# Substitutions in a nanobody designed against an acyl carrier protein

The target was an acyl carrier protein from Actinomycetes, possibly a single domain of it, and the binder was a 114-residue nanobody. All structures were predicted, and the binding outcomes were computed from their interfaces rather than measured.

Target sequence: MTTEGIIEILTDMGVATDDIDDSSSMRETLGLDSTEMVELRLEIKEKYGVVLDFAAQPDFTVGELAALVSSGHTVRAE

Starting design: QVQLVESGGGLVQAGGSLRLSCAASGSTISDYTAGWYRQAPGKQRELVAAILIFGVIYYADSVKGRFTLSRDNAKNTVYLQMNSLKPEDTAVYYCNVRDERYYWGQGTQVTVSS

The predicted pose of the binder on its target:
């Protein structure tokens, strides 16, 4: 799990992290807008080398996002 | 419209096991993020386990190694196998399915006695 690393990314983006836990959702709880979601995708790619696709899952909790990042499963089949 | 029917809750002694089921109708459950939340009295609802698209599974740290989430696409059902239950697992457990919208089951009570 990389929950700590996800929280670090959010903090680096300027998101208030005072009350974040694994159940905090990016959009519903934390209020990230579309621009911030794009920034999150880029920060995760830079830090972990993992490319995320939010089209099928427009919202994630911190814990779910950490699981996606840890899996590396967002690499598409070619 | 998506409808979720939960079953499997109840009263169990600490160390025991329960299996929760969430049968979906009105949709194909494999098209969605599906999982379980729980809420104890006076507390916020917390995410317990979820199966995401691509089959990635999240577990809360408090349940790792004890709870197993699985999906049976032929039965359009998601299961939460709960082993080595503890009194702190006592809560109402809610099935959740989502895409752009959050869909919730009615909740099923799990009570773990010491």
């Amino acid at each position: 799990m990389t929950t700590e690393g996800i929280i670090e990314i959010l903090t680096d983006m300027g998101v208030a992290t005072d009350d974040i836990d694994d159940s905090s959702s990016m959009r519903e709880t934390l209020g990230l807008d579309s621009t911030e979601m794009v920034e999150l995708r880029l920060e995760i790619k830079e830090k972990y080398g993992v490319v995320l696709d939010f089209a099928a899952q427009p919202d994630f909790t911190v814990g779910e996002l950490a699981a996606l990042v840890s899996s590396g499963h967002t690499v598409r089949a070619e | 419209q998506v409808q979720l029917v939960e079953s499997g809750g109840g009263l169990v002694q600490a160390g025991g096991s329960l299996r929760l089921s969430c049968a979906a109708s009105g949709s194909t459950i494999s098209d969605y993020t599906a999982g379980w939340y729980r809420q104890a009295p006076g507390k916020q609802r917390e995410l317990v386990a979820a199966i995401l698209i691509f089959g990635v599974i999240y577990y809360a740290d408090s349940v790792k190694g004890r709870f197993t989430l699985s999906r049976d696409n032929a039965k359009n059902t998601v299961y939460l196998q709960m082993n080595s239950l503890k009194p702190e697992d006592t809560a109402v457990y809610y099935c959740n399915v989502r895409d752009e919208r959050y869909y919730w089951g009615q909740g099923t009570q799990v009570t773990v006695s010491s």

Numbering ran sequentially along each chain, with no antibody scheme. Every substitution was in the binder.

The starting design leaned on CDR2. Its L52 lay against target Q57, E64 and L68, I53 made a backbone hydrogen bond to target Q57, and F54 and V56 reached target H73. Binder Y58 spanned target D22 and the helix around G63 to A67. From CDR3, R98 formed a salt bridge with target E64, and Y102 hydrogen-bonded to target D59. Framework L47 added a backbone hydrogen bond to target S23.

## 1. Y58->Q

Binder Y58, which hydrogen-bonded to target D22 and covered G63, E64 and A67, became glutamine. The design ranked far lower and could not be placed reliably on the target. Glutamine can still hydrogen-bond, so the missing nonpolar surface was the likelier cause.

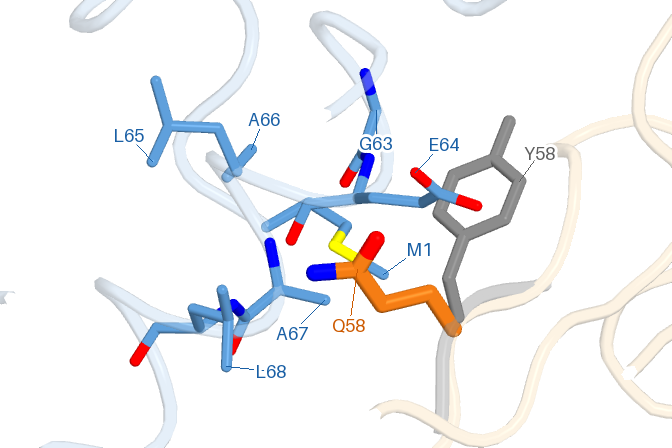
Y58->Q overlaid on the earlier pose, with the old side chain gray, the new one orange and target residues, including G63, E64 and A67, blue. Only one of the repeated predictions is pictured each time, with dashes for its possible hydrogen bonds; some don't hold up in repeat predictions, and the text doesn't count them.

## 2. F54->V/R101->N

In CDR2, F54 rested on target H73, while R101 in CDR3 had no lasting contact. The pair was predicted to bind better and became the working design. V54 only grazed target L68, and N101 stayed free. These contacts did not explain the gain, and neither substitution could be credited alone.

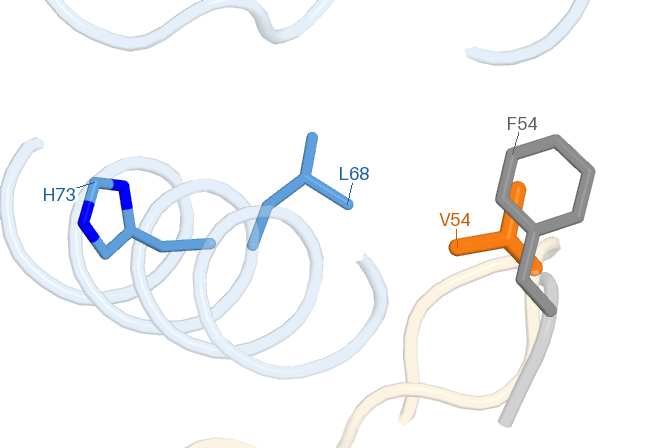
F54->V beside target L68 and H73.

## 3. L52->S/Y102->K

Binder L52 sat among target Q57, F60, E64 and L68, and binder Y102 touched target E28 while hydrogen-bonding to D59. Replacing both was predicted to be strongly deleterious, and no dependable pose emerged. Serine probably left a gap beside the target's hydrophobic F60 and L68, although losing the tyrosine may also have mattered.

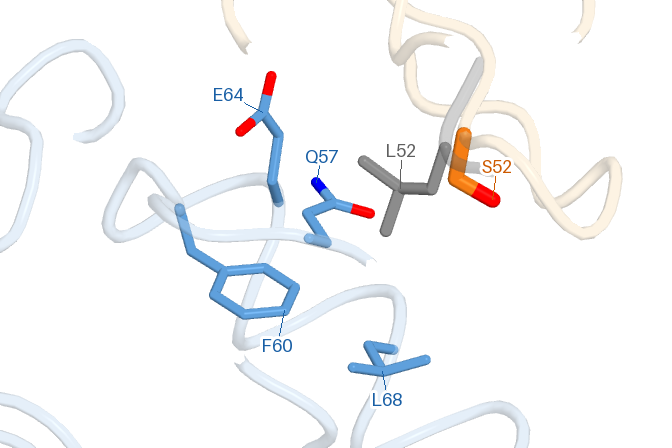
L52->S overlaid on the earlier pose, with target Q57, F60, E64 and L68.

## 4. I53->V/I57->F

Binder I53 held target Q57 through packing and a backbone hydrogen bond, whereas binder I57 merely brushed target A67. The ranking hardly moved, and neither substitution was kept. V53 lightly touched target A56 and Q57, and F57 still only brushed target A67, so the added ring apparently found little to pack against.

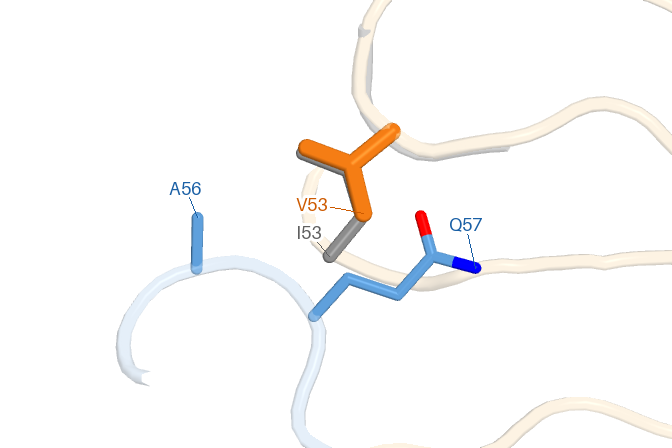
I53->V near target A56 and Q57.

## 5. T28->D/N101->R

Neither T28 in CDR1 nor N101 in CDR3 engaged the target steadily. The substitutions were predicted to be neutral, and neither charged replacement found a partner. Arginine's return at no evident cost hinted that V54 had mattered more in design 2.

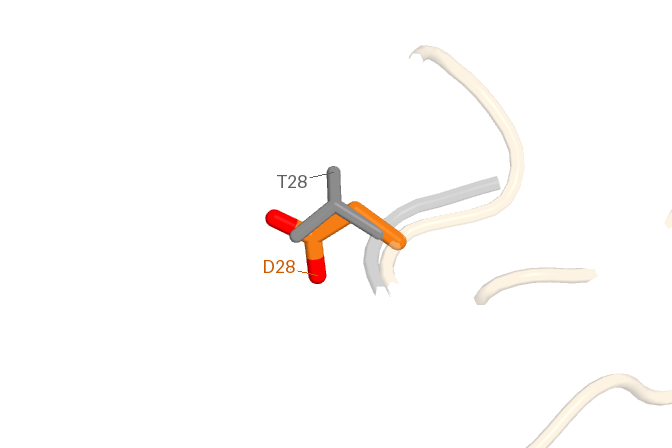
T28->D, with no target residue near enough to draw.

## 6. E100->I/Y102->Q

In CDR3, E100 lay on target P58, and Y102 met target E28 and D59. This design ranked about level with the working design, which was retained. I100 skimmed target R27 and P58, Q102 hydrogen-bonded to target E28, and binder A50 lost its contact with target E64. The new hydrogen bond may have offset the one lost to target D59.

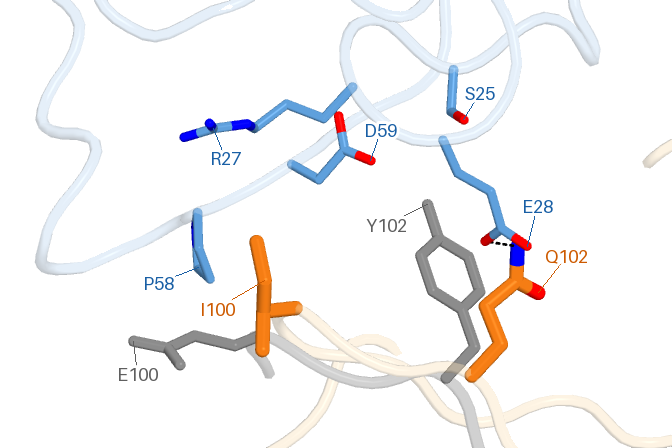
E100->I/Y102->Q with target S25, R27, E28, P58 and D59.

## 7. R98->A/Y102->S

Small side chains replaced binder R98, the salt-bridge partner of target E64, and binder Y102, which contacted target E28 and D59. The design was predicted to bind far worse and had no trustworthy pose. Removing a positive charge from this acidic patch was a plausible cause, especially as position 102 had tolerated glutamine, but the two effects were not separated.

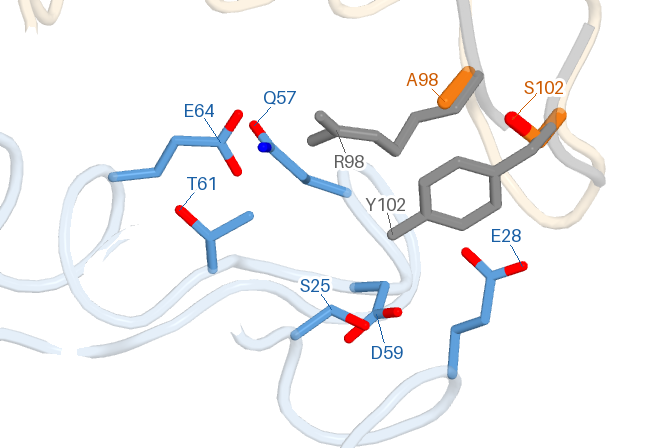
R98->A/Y102->S overlaid on the earlier pose, near target E28, D59 and E64.

## 8. T28->S

Binder T28, which had no stable partner on the target, became serine. No change in binding was expected from the result. S28 also stayed clear of the target, consistent with a position outside the interface.

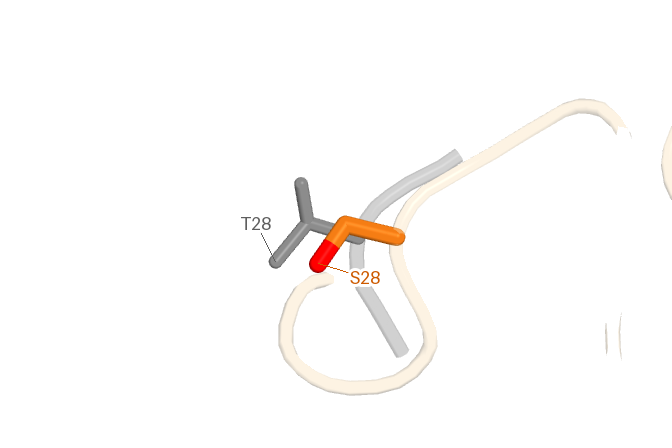
T28->S, with no target residue within drawing range.

## 9. Y58->I

In the working design, Y58 hydrogen-bonded to target D22 and lay over G63 and E64. Isoleucine was predicted to be beneficial and was carried forward.

I58 settled against target E64, A67 and L68, and the pose shifted. Framework L47 gave up its contacts with target S23 and T61, while framework Y37 moved onto target D22 and S23 and hydrogen-bonded to T61. A compact aliphatic side chain probably suited the nonpolar patch on the helix and let the framework reseat. Glutamine, though also smaller than tyrosine, lacked that hydrophobic character.

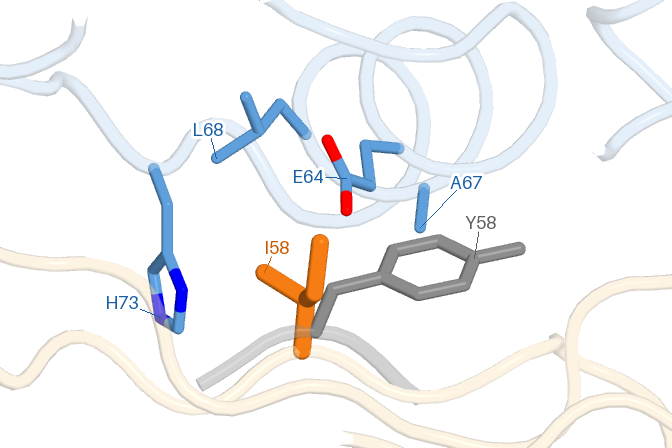
Y58->I with the old binder overlaid on the new pose, beside target E64, A67, L68 and H73.

## 10. I53->V/I58->L

Binder I53 contacted target Q57, and binder I58 contacted target E64, A67 and L68. The substitutions left the ranking essentially unchanged and were not adopted. Both new residues kept those partners, though binder L52 lost touch with target L68. Position 58 seemed to accept either branching pattern at this size.

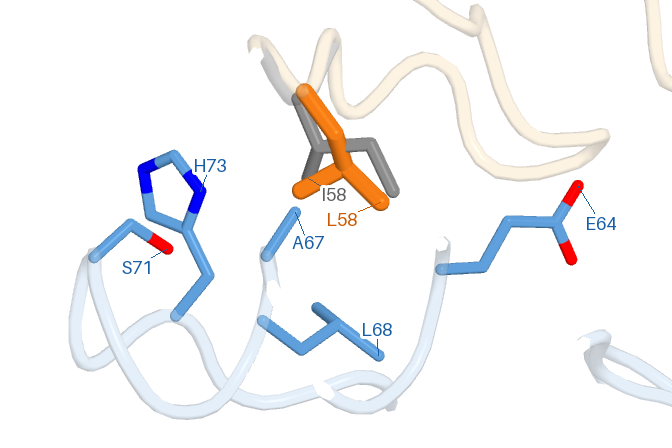
I58->L against target E64, A67, L68, S71 and H73.

## 11. I58->W/N101->K

Tryptophan replaced binder I58 on the target helix, and lysine replaced the unengaged N101. Together they were expected to hurt binding badly.

W58 covered target D22, G63, E64 and A67 and hydrogen-bonded to the G63 backbone, while binder K101 found no partner. The pose shifted, returning binder L47 to target S23 and removing the contacts binder Y37 had gained. The bulky ring probably prevented the seating that isoleucine allowed, despite its extra hydrogen bond.

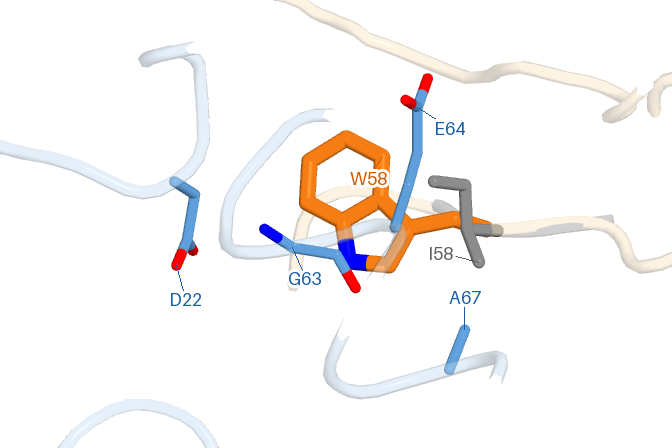
I58->W with the old binder overlaid on the new pose, beside target D22, G63, E64 and A67.

## 12. Y59->S

Binder Y59 made only glancing contact with target A67. Serine was predicted to be neutral and was not kept. It touched the same residue just as faintly, suggesting that the ring added little to the interface.

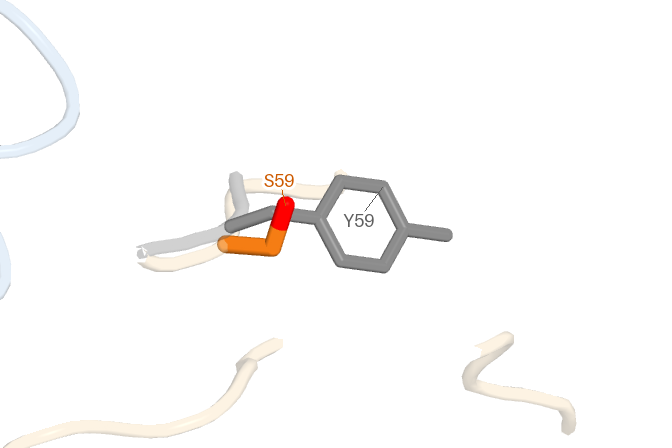
Y59->S, with no target residue close enough to show.

## 13. V54->F/I58->Y

Two starting residues were restored, replacing binder V54, by now against target A56 and V75, and binder I58 on the helix. The design ranked lower. F54 lay on target T74 and V75, and Y58 regained its hydrogen bond to target D22. The framework again traded its Y37 contacts for the earlier L47 ones, supporting the idea that an aromatic residue at 58 imposed a less favorable pose. F54 may have shared in the loss.

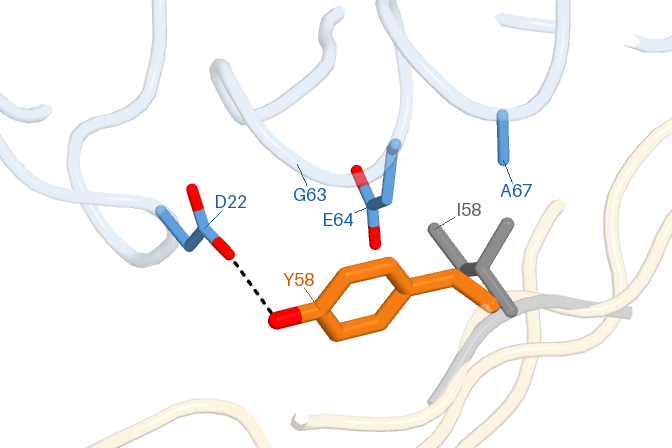
I58->Y with the old binder overlaid on the new pose, beside target D22, G63, E64 and A67.

## 14. V54->F/R98->V

Binder V54 touched target A56 and V75, while binder R98 paired with target E64 and hydrogen-bonded to the D59 backbone. Predicted binding was far worse. F54 barely reached target R76, and V98 made no steady contact. Binder L47, D61 and Y102 also lost contacts with target E64, S70 and S25, respectively. As in design 7, the missing salt bridge was a likely cause, though again it was not isolated.

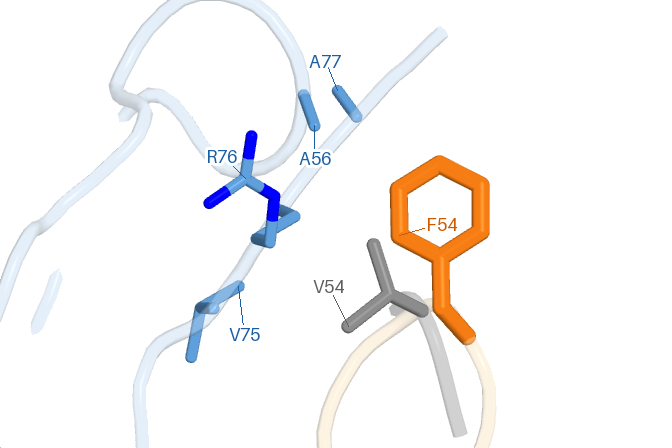
V54->F near target A56, V75, R76 and A77.

## 15. I57->V

Binder I57, which only skimmed target H73, was shortened to valine. The design ranked about the same. V57 kept that marginal contact, so the extra carbon had probably done little.

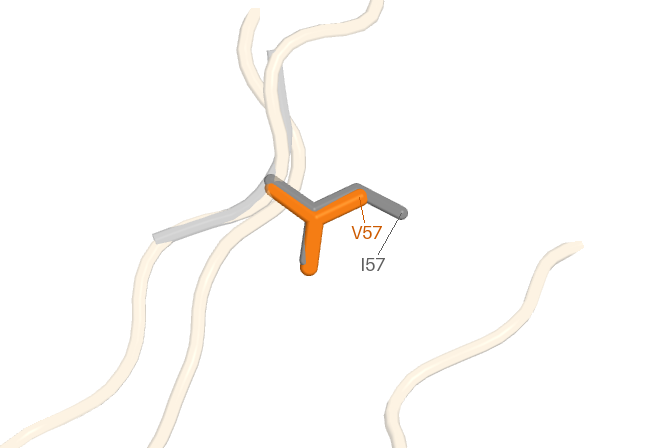
I57->V, with no target residue near enough to appear.

## 16. N101->K

Binder N101, still without a regular contact, became lysine. This was expected neither to help nor to hurt, and asparagine stayed. K101 only brushed target E28. The result pointed to tryptophan as the source of the large drop in design 11.

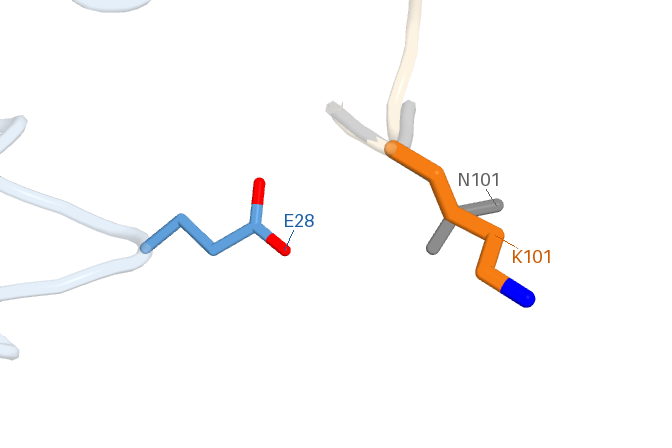
N101->K near target E28.

## 17. I53->V

Binder I53, packed against target Q57 and joined to it by a backbone hydrogen bond, was changed alone. Valine was predicted to be neutral and was not adopted. It preserved both interactions, although binder Y102 lost its hydrogen bond to target S25. A backbone-mediated contact plausibly depended little on side-chain length.

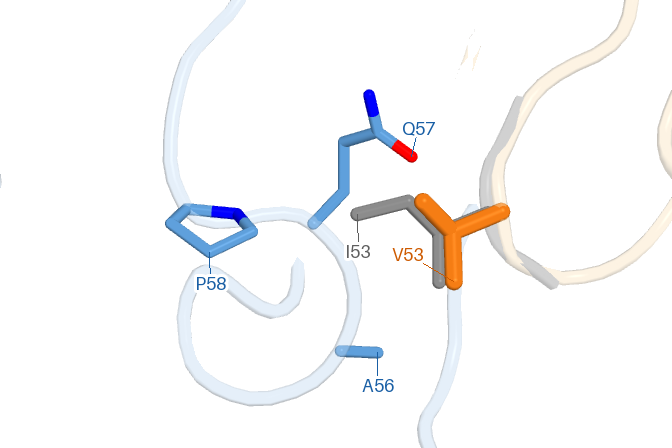
I53->V with target A56, Q57 and P58.

## The final design and what the target favored

The best design carried F54->V/Y58->I/R101->N. It ranked far higher than the start, and its predicted interface was moderately confident.

Final design: QVQLVESGGGLVQAGGSLRLSCAASGSTISDYTAGWYRQAPGKQRELVAAILIVGVIIYADSVKGRFTLSRDNAKNTVYLQMNSLKPEDTAVYYCNVRDENYYWGQGTQVTVSS

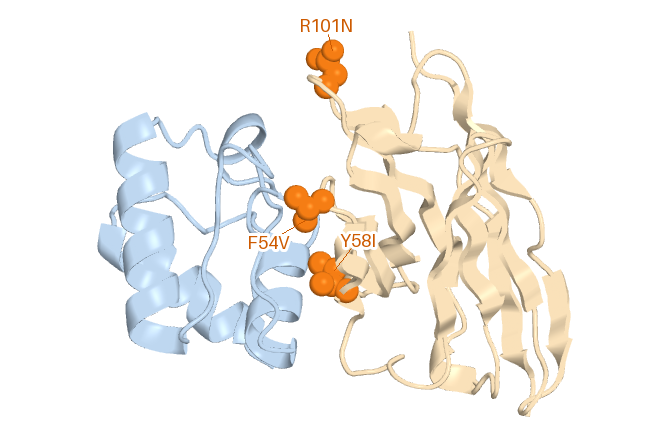
The final complex, with the target pale blue, the binder pale orange and the side chains of F54->V/Y58->I/R101->N as orange spheres.

The predictions favored medium-sized aliphatic side chains against the target helix bearing E64, A67 and L68. The clearest evidence came from binder position 58, where isoleucine or leucine did best and brought framework Y37 onto target D22, S23 and T61. Tyrosine ranked lower there, and glutamine and tryptophan were the residues most worth avoiding.

Paired substitutions suggested, less directly, keeping leucine at binder position 52 for packing, arginine at 98 for the salt bridge to target E64, and valine over phenylalanine at 54. Position 53 kept its backbone bond to target Q57 with isoleucine or valine. Position 102 accepted tyrosine or glutamine, whereas lysine and serine appeared only in pairs that ranked far lower. The substitutions tried at peripheral binder positions 28, 57, 59 and 101 showed no predicted benefit of their own.